Q: An exposed arginine on a helix sits at the center of this site, with a tyrosine one turn before it. The target is the DUF3574 domain-containing protein from Fictibacillus macauensis, and the binder is an 86-residue miniprotein. What does the binder put against that arginine?

Target sequence: MGQFKTGVTQGFNFTTGTNYRITVGINDGDTNCQPIPTAQALAYIERVCSVTFPNGYTVLESVTGYTDRRTGRPYVQTSFVIIVLNTTEAEVLECVSLYSQRFNQRILVERTRVDYTYYK
Starting binder: SVLEIIRSSKSLEEALEKVKEYLAKKGQELIKNVREKENKDGSKYYEVTLMWFNPDDDEDTRELNFEVDKSDKPPLKPRIIYDDED

Here is the predicted structure of the unmutated complex.
């Protein structure tokens, strides 16, 4: 009886890792006004990312909003979403601590287990 | 200088705190990254990236990349990888 040759399975070769998603509003948290022009804010955001996330990052410009529960007033601001893989909690903490201080704003951080790969 | 502070410090943690304080007195912000790495023989070292700048003038940015062995005794002996003033 002939042996079947087992073929190599073709497809993605995933690695399990941790994805971080960081949302940074650029309005001042006390005044709800934008004191730093968007281009300057983005330049700062990218500068921090380039140091804290040497293995790569993605920055998306976005709009975020919330309503003040005491007054019912809606607030909308320009925000940046940073997506980073192949990092550490310490690197993310360095990044968000700088943004928190620079923008005087609370920072949303989300952490997700993911399977990822870099397709050639 | 930033490098002189590093060379005179007892530990990497102390060096980075002193550098941050020194730069803050000059109105400059420090961004840092520290990654622990391992040599083939099992000994460990830190890869350190420092960038600092005046937040009101981000065209004048300095960068210093160096390595230090994890078990170095004082003073620290940084191996300079990249210094943008050289």
């Amino acid at each position: 009886m002939g042996q079947f040759k087992t073929g190599v399975t073709q497809g993605f070769n995933f690695t399990t890792g941790t994805n971080y998603r960081i949302t940074v509003g650029i309005n001042d948290g006390d005044t709800n006004c934008q004191p730093i022009p968007t281009a300057q804010a983005l330049a700062y955001i990218e500068r921090v990312c380039s140091v804290t996330f040497p293995n790569g990052y993605t920055v998306l410009e976005s709009v975020t909003g919330y309503t003040d529960r005491r007054t019912g007033r809606p607030y909308v601001q320009t925000s940046f979403v940073i997506i980073v893989l192949n990092t550490t909690e310490a690197e993310v903490l360095e990044c968000v601590s700088l943004y928190s201080q620079r923008f005087n704003q609370r920072i949303l951080v989300e952490r997700t287990r993911v399977d990822y790969t870099y397709y050639k | 200088s930033v490098l002189e502070i590093i060379r005179s410090s007892k530990s990497l943690e102390e060096a980075l705190e002193k550098v941050k304080e020194y730069l803050a007195k000059k109105g400059q912000e420090l961004i840092k990254n520290v990654r622990e790495k391992e040599n083939k023989d099992g000994s460990k070292y830190y890869e350190v990236t420092l960038m600092w700048f005046n937040p009101d003038d981000d065209e004048d940015t300095r960068e210093l990349n160096f390595e230090v062995d994890k078990s170095d005794k004082p003073p620290l002996k940084p191996r300079i990888i990249y210094d943008d003033e050289d």

A: The arginine is the target's Arg47. In the starting design, binder residues Ile31, Met51 and Phe53 pack on it, and the backbone of Asp58 hydrogen-bonds to it. Phe53 also covers the target's Tyr44, which Glu29 hydrogen-bonds. Further along the binder's first strand, Lys32 pairs with the target's Glu94 and Arg35 with its Glu91, while Asn33 sits between them near Val51 and Pro54. Every structure and outcome discussed here is a model's calculation; none has been measured.

Q: Does combining Glu29Ala with Phe53Tyr improve predicted binding, or is it a liability?

A: It's a liability, with a large predicted loss, so the starting design remains the working design. Glu29, on the first strand, hydrogen-bonds to the target's Tyr44 and packs on Tyr44 and Leu98. Phe53, on the second strand, packs on Tyr44 and Arg47. The candidate has no reliably placed complex, so its new contacts are unknown. Alanine is too small and nonpolar to replace glutamate's hydrogen bond, which may contribute, but the two mutations can't be separated.

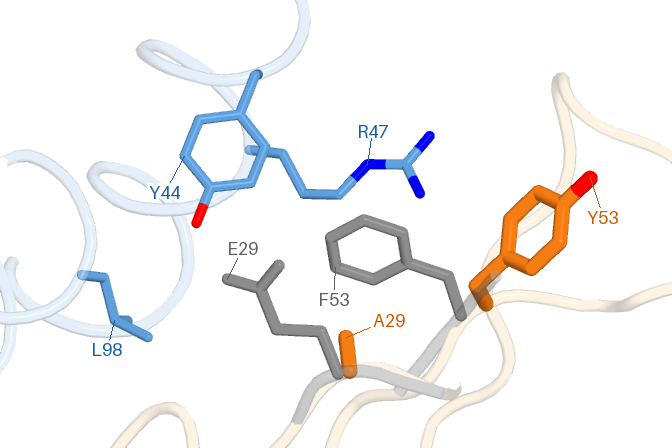
Close-up of binder mutations Phe53Tyr and Glu29Ala laid onto the earlier pose, with old side chains gray, new ones orange, and target residues Tyr44, Arg47 and Leu98 blue. Each close-up shows one of several predicted models, with close polar atoms joined by dashes; a bond that most other predictions lack is treated as absent in the text.

Q: Hypothetically, would Lys40Glu plus Asp58Leu make this binder worse at binding the target, or better?

A: Better, by a plain predicted margin; both mutations enter the working design. Lys40, in the loop between the strands, touches nothing on the target before or after. Asp58 lies in the loop beyond the second strand, where its backbone bonds to the target's Arg47. Leu58 keeps that bond and adds packing on Ala43 and Tyr44, probably because its side chain is nonpolar. Nearby, the binder's Asp56 also gains a salt bridge with the target's Arg102.

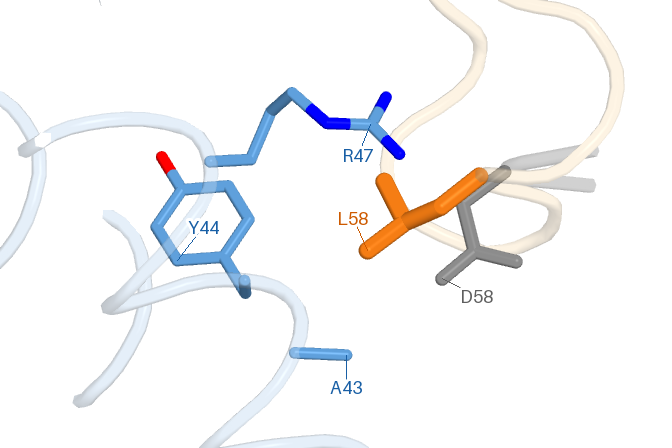
Close-up of binder mutation Asp58Leu beside target residues Ala43, Tyr44 and Arg47.

Q: Is the Ile31Phe, Arg35Asn variant predicted to be the better binder here?

A: No, predicted far worse; the working design stays as it is. Ile31 sits mid-strand against the target's Arg47, Val48, Val51 and Leu98. Arg35, near the strand's end, forms a salt bridge with Glu91, hydrogen-bonds to Asn55 and packs on Pro54. The candidate's complex can't be placed with confidence. Uncharged asparagine can't replace the salt bridge, a likely part of the loss, though bulkier Phe31 could matter too.

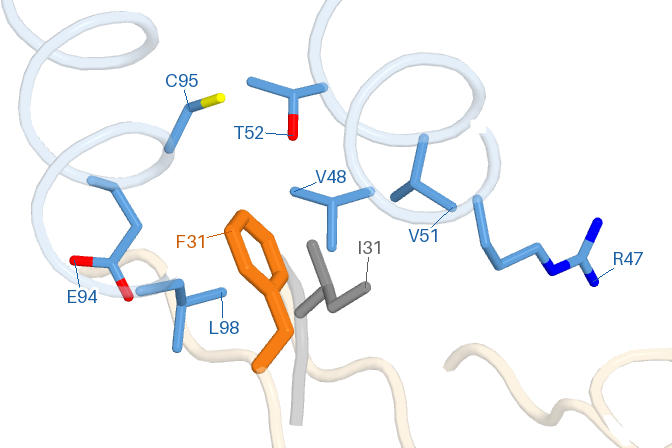
Close-up of binder mutation Ile31Phe among target residues Arg47, Val48, Val51, Thr52, Glu94, Cys95 and Leu98.

Q: Say we engineered Thr49Phe and Leu58Glu into the binder. Gain, loss, or no real change in predicted binding?

A: Loss, of plain size, and neither mutation is kept. Thr49, on the second strand, only grazes the target's Val51; Phe49 packs on Pro54 instead. Leu58 gives up its packing on Ala43 and Tyr44 and its backbone bond to Arg47, leaving Glu58 just brushing Gln40 and Arg47. A charged side chain probably suits that nonpolar contact poorly, although Phe49 may share the blame.

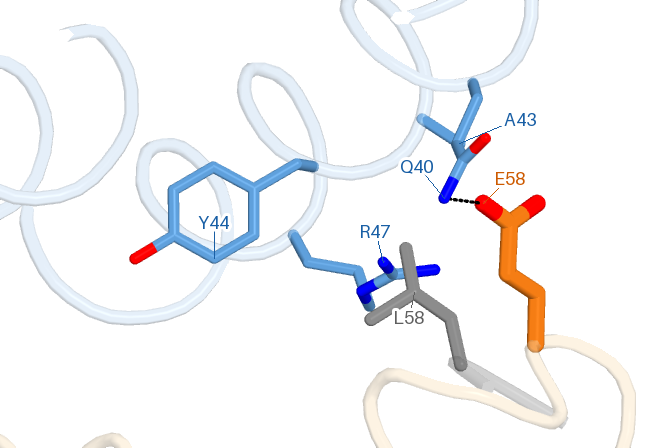
Close-up of binder mutation Leu58Glu near target residues Gln40, Ala43, Tyr44 and Arg47.

Q: Does Ile31Met with Arg35Pro improve predicted binding, or is it a liability?

A: It's a liability, again by a large predicted margin, and the working design is unchanged. Ile31 loses its branched shape to a longer, flexible methionine, and Arg35 loses its charge to proline. No dependable complex is predicted, so the new contacts can't be read. Losing the positive partner for the target's Glu91 is a plausible cause, but the pair leaves each share open.

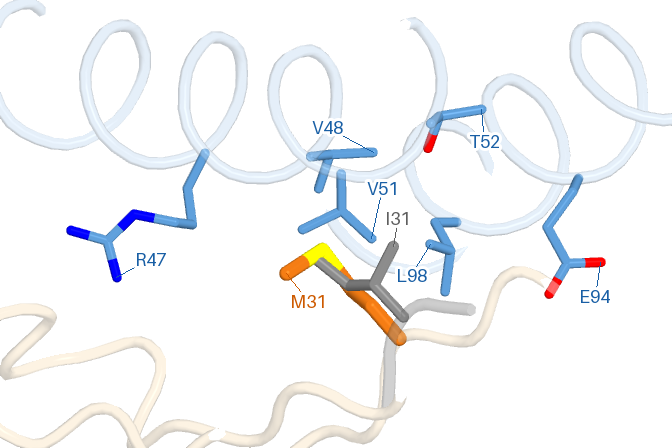
Close-up of binder mutation Ile31Met among target residues Arg47, Val48, Val51, Thr52, Glu94 and Leu98.

Q: Hypothetically, would Lys44Leu plus Thr61Pro make this binder worse at binding the target, or better?

A: Better, with a large predicted gain; both mutations are carried forward. Lys44, on the second strand, has no steady contact with the target, and neither does Leu44. Thr61, in the loop after that strand, hydrogen-bonds to and packs on the target's Arg47; Pro61 keeps only the packing. Elsewhere, the backbone of the binder's Asp56 gains a bond to Gln40. These contacts don't account for so large a gain.

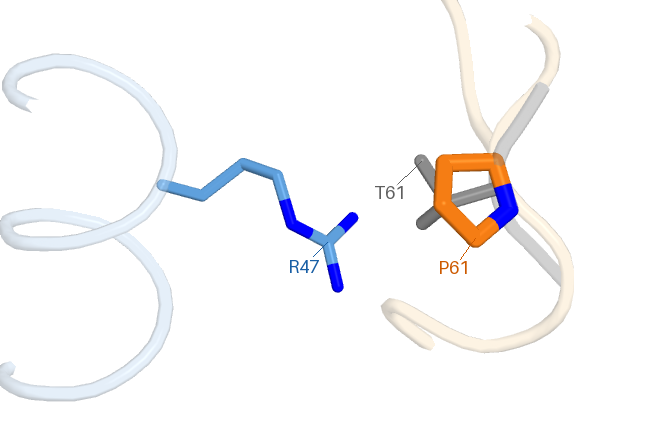
Close-up of binder mutation Thr61Pro beside target residue Arg47.

Q: Is the variant with Glu4Asp and Pro61Thr, which restores the threonine, predicted to be the better binder here?

A: No, predicted far worse, so Pro61 stays. Thr61 recovers its hydrogen bond to the target's Arg47, yet Asp56 loses its bond to Gln40 and Leu58 its packing on Tyr44. Position 4, on the first helix, has no steady target contact either way. The reversal suggests that proline matters at position 61, though Glu4Asp came along with it, and the local contacts alone don't show why.

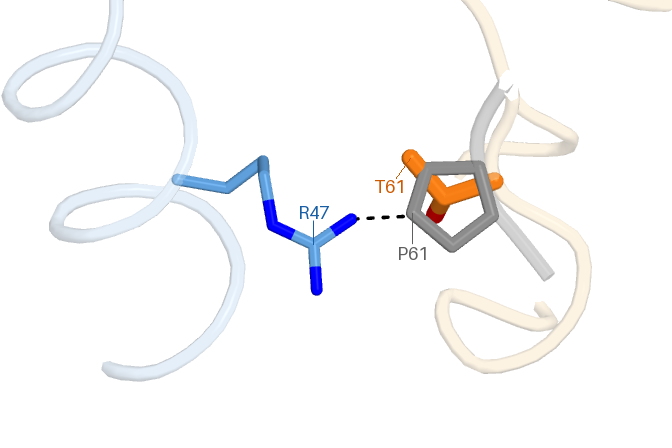
Close-up of binder mutation Pro61Thr beside target residue Arg47.

Q: Say we engineered Glu29Asp and Lys32Tyr into the binder. Gain, loss, or no real change in predicted binding?

A: Loss, and a large one; the working design holds. Asp29 keeps the hydrogen bond to the target's Tyr44 but, probably being too short, no longer packs on Tyr44 or Leu98. Lys32, on the same strand, has a salt bridge and a backbone bond to Glu94; Tyr32 only packs there. Either change could hurt.

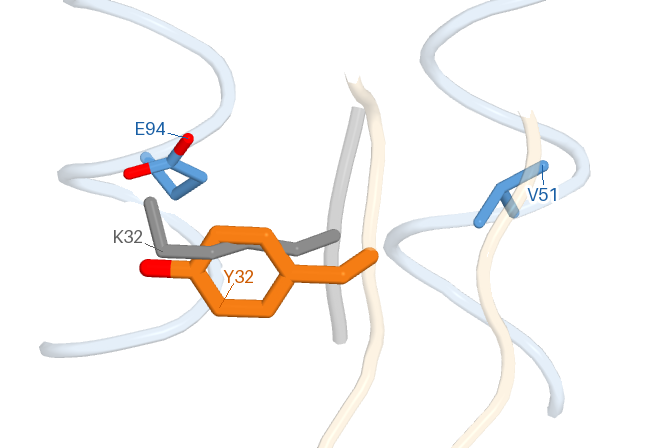
Close-up of binder mutation Lys32Tyr near target residues Val51 and Glu94.

Q: Does Val19Ile with the same Lys32Tyr improve predicted binding, or is it a liability?

A: It's a liability, though by a smaller predicted margin than the previous candidate, and it is set aside. Position 19, on the second helix, doesn't steadily touch the target before or after. Tyr32 again packs on Glu94 without the salt bridge or backbone bond. Uncharged tyrosine is a likely cause of the loss. The milder drop also hints that Glu29Asp did harm of its own.

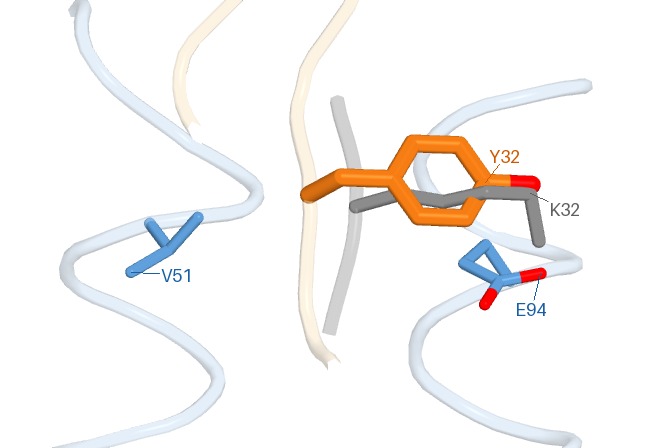
Close-up of binder mutation Lys32Tyr, here paired with Val19Ile, near target residues Val51 and Glu94.

Q: Hypothetically, would Ile31Val plus Phe53Met make this binder worse at binding the target, or better?

A: Neither better nor worse; the prediction is about level, and the working design keeps Ile31 and Phe53. Smaller Val31 gives up the target's Arg47 but still packs on Val48, Val51 and Leu98. Met53 packs on Tyr44 and Arg47, as Phe53 did. Both replacements are nonpolar, which probably explains why most of the contact survives.

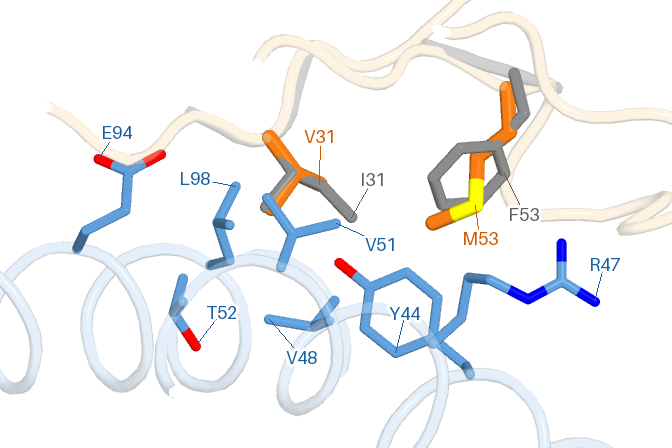
Close-up of binder mutations Ile31Val and Phe53Met among target residues Tyr44, Arg47, Val48, Val51, Thr52, Glu94 and Leu98.

Q: Is the Glu29Tyr, Arg35Met variant predicted to be the better binder here?

A: No, predicted far worse, and nothing is carried over. Glu29 bonds to the target's Tyr44, and Arg35 pairs with Glu91 while packing on Pro54. With both replaced, no trustworthy complex emerges. Methionine has no charge to offer Glu91, a probable factor, but bulky Tyr29 can't be ruled out.

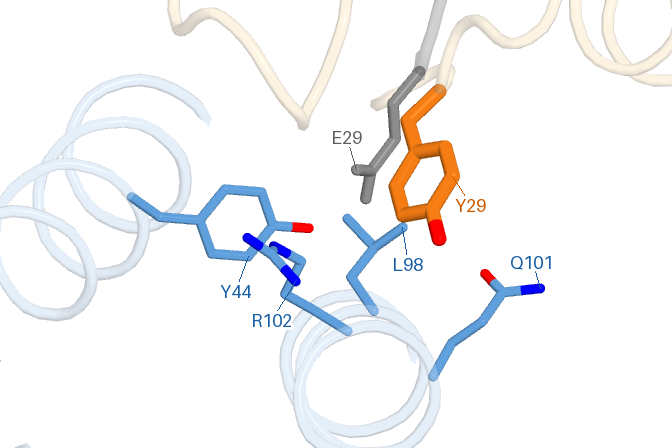
Close-up of binder mutation Glu29Tyr near target residues Tyr44, Leu98, Gln101 and Arg102.

Q: Say we engineered Lys32His and Arg35Trp into the binder. Gain, loss, or no real change in predicted binding?

A: Loss, a large one, so both original residues stay. His32 still packs on the target's Glu94 but lacks lysine's salt bridge and backbone bond. Trp35 packs on Pro54 and Asn55 but drops the salt bridge with Glu91. Extra aromatic surface apparently doesn't compensate for two lost charge pairs, whichever matters more.

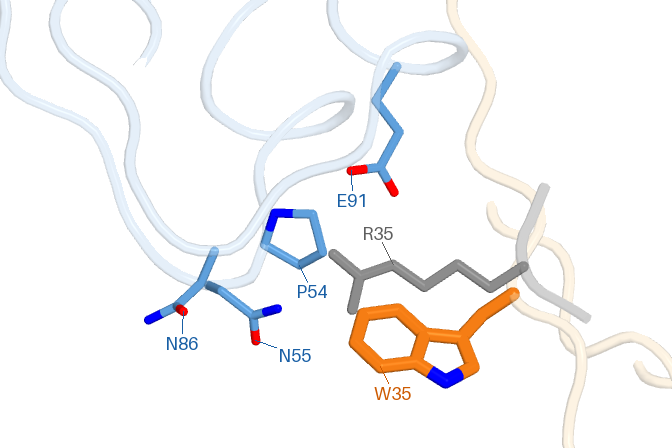
Close-up of binder mutation Arg35Trp near target residues Pro54, Asn55, Asn86 and Glu91.

Q: Does Glu29Arg with Phe53Tyr improve predicted binding, or is it a liability?

A: It's a liability, with a large predicted loss; the working design is untouched. Arg29 reverses the charge at a position that hydrogen-bonds to the target's Tyr44, and Tyr53 adds a polar hydroxyl where Phe53 packs on Tyr44 and Arg47. The complex isn't confidently placed. The positive charge may be unwelcome with Arg47 and Arg102 in the area, but Phe53Tyr remains a possible culprit.

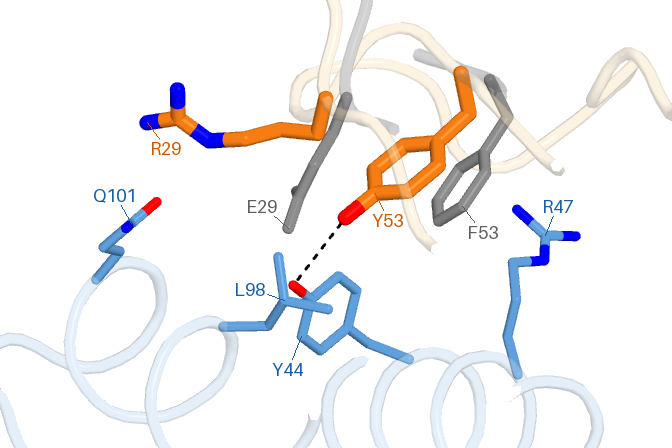
Close-up of binder mutations Phe53Tyr and Glu29Arg near target residues Tyr44, Arg47, Leu98 and Gln101.

Q: Hypothetically, would Ile31Leu plus Met51Asp make this binder worse at binding the target, or better?

A: Worse, by a large predicted margin, and neither is adopted. Leu31 loses contact with the target's Leu98. On the second strand, Met51 packs on Arg47 and Val51; Asp51 gains a salt bridge with Arg47 but keeps only the Val51 packing. A charged group against a valine is probably costly, even with that new pairing, though Leu31 may add to the loss.

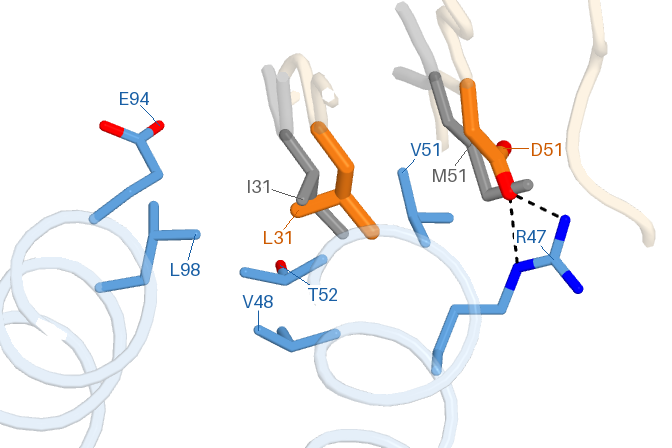
Close-up of binder mutations Ile31Leu and Met51Asp among target residues Arg47, Val48, Val51, Thr52, Glu94 and Leu98.

Q: Is the Asn33Asp, Pro55Lys variant predicted to be the better binder here?

A: No, predicted far worse; the working design stands. Asn33's side chain hydrogen-bonds to the target's Glu91 and to the backbone of Thr52. Asp33 loses both and sets a negative charge near Glu91, so repulsion is a likely contributor. Lys55, in the loop after the second strand, keeps its backbone bond to Arg102, but its effect can't be isolated.

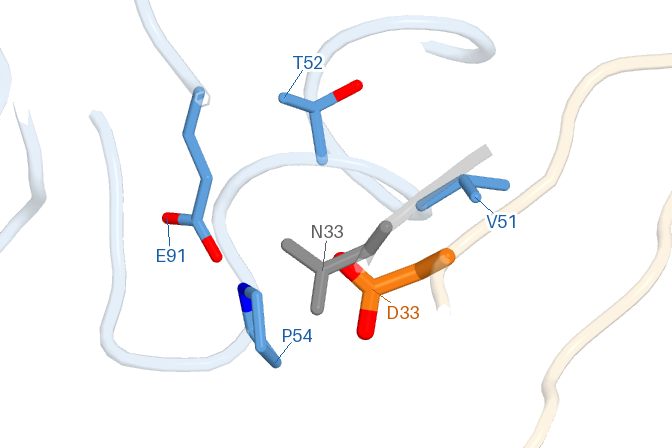
Close-up of binder mutation Asn33Asp near target residues Val51, Thr52, Pro54 and Glu91.

Q: Say we engineered Phe53His and Leu58Met into the binder. Gain, loss, or no real change in predicted binding?

A: Gain, of plain size, and both mutations join the working design. His53 still packs on the target's Tyr44 and Arg47 and adds a hydrogen bond to Arg47. Met58 keeps leucine's packing on Ala43 and Tyr44 and its backbone bond to Arg47, and now packs on Arg47 as well. Histidine, both aromatic and polar, plausibly suits this spot, but the gain belongs to the pair.

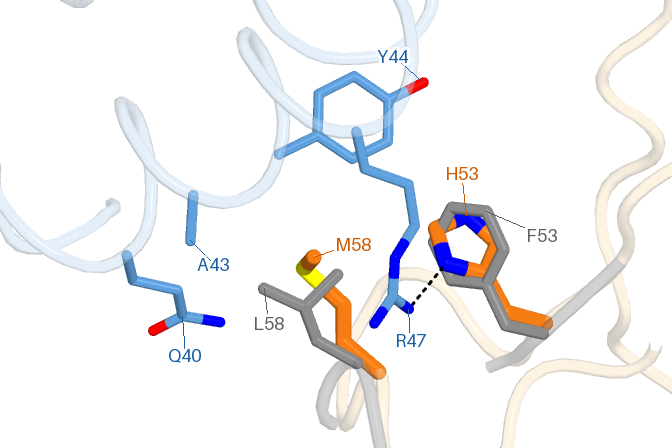
Close-up of binder mutations Leu58Met and Phe53His near target residues Gln40, Ala43, Tyr44 and Arg47.

Q: Which design comes out best overall, and what does it carry?

A: This last working design is the best, predicted to bind far better than the start. It carries Lys40Glu, Lys44Leu, Phe53His, Asp58Met and Thr61Pro.

Final binder: SVLEIIRSSKSLEEALEKVKEYLAKKGQELIKNVREKENEDGSLYYEVTLMWHNPDDMEDPRELNFEVDKSDKPPLKPRIIYDDED

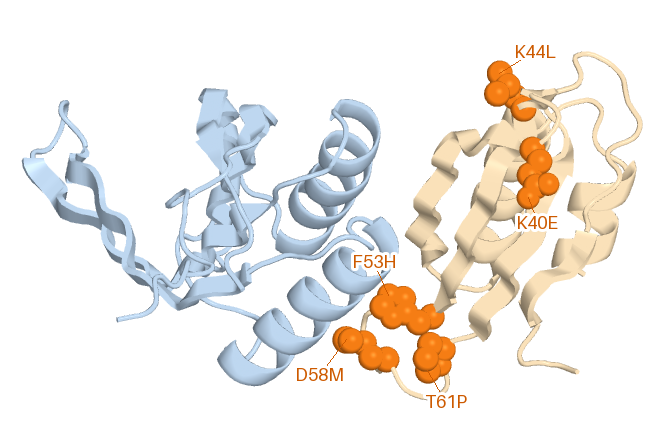
The whole final complex, with the target pale blue, the binder pale orange, and side chains that differ from the start shown as orange spheres.

Q: What does this target want from a binder?

A: The predictions favor a first strand that matches the target's charges. Lysine at 32 faces Glu94 and arginine at 35 faces Glu91; every replacement tried at either position came with a loss. Neutral asparagine suits 33, and the one acidic swap there fared badly. Glutamate at 29 looks hard to replace, since alanine, aspartate, tyrosine and arginine all appeared in much weaker candidates. At 31, isoleucine is favored and valine seems tolerable, while phenylalanine, methionine and leucine came with large losses.

Around Tyr44 and Arg47, the predictions favor side chains that can pack: methionine at 51, histidine at 53, methionine or leucine at 58, and proline at 61. What to avoid is acid at 33, 51 or 58, and loss of the positive charge at 32 or 35. Tyrosine at 53 is doubtful, though it was tried only alongside changes at 29. Nearly all these mutations came in pairs, so each lesson is a lead rather than a proof.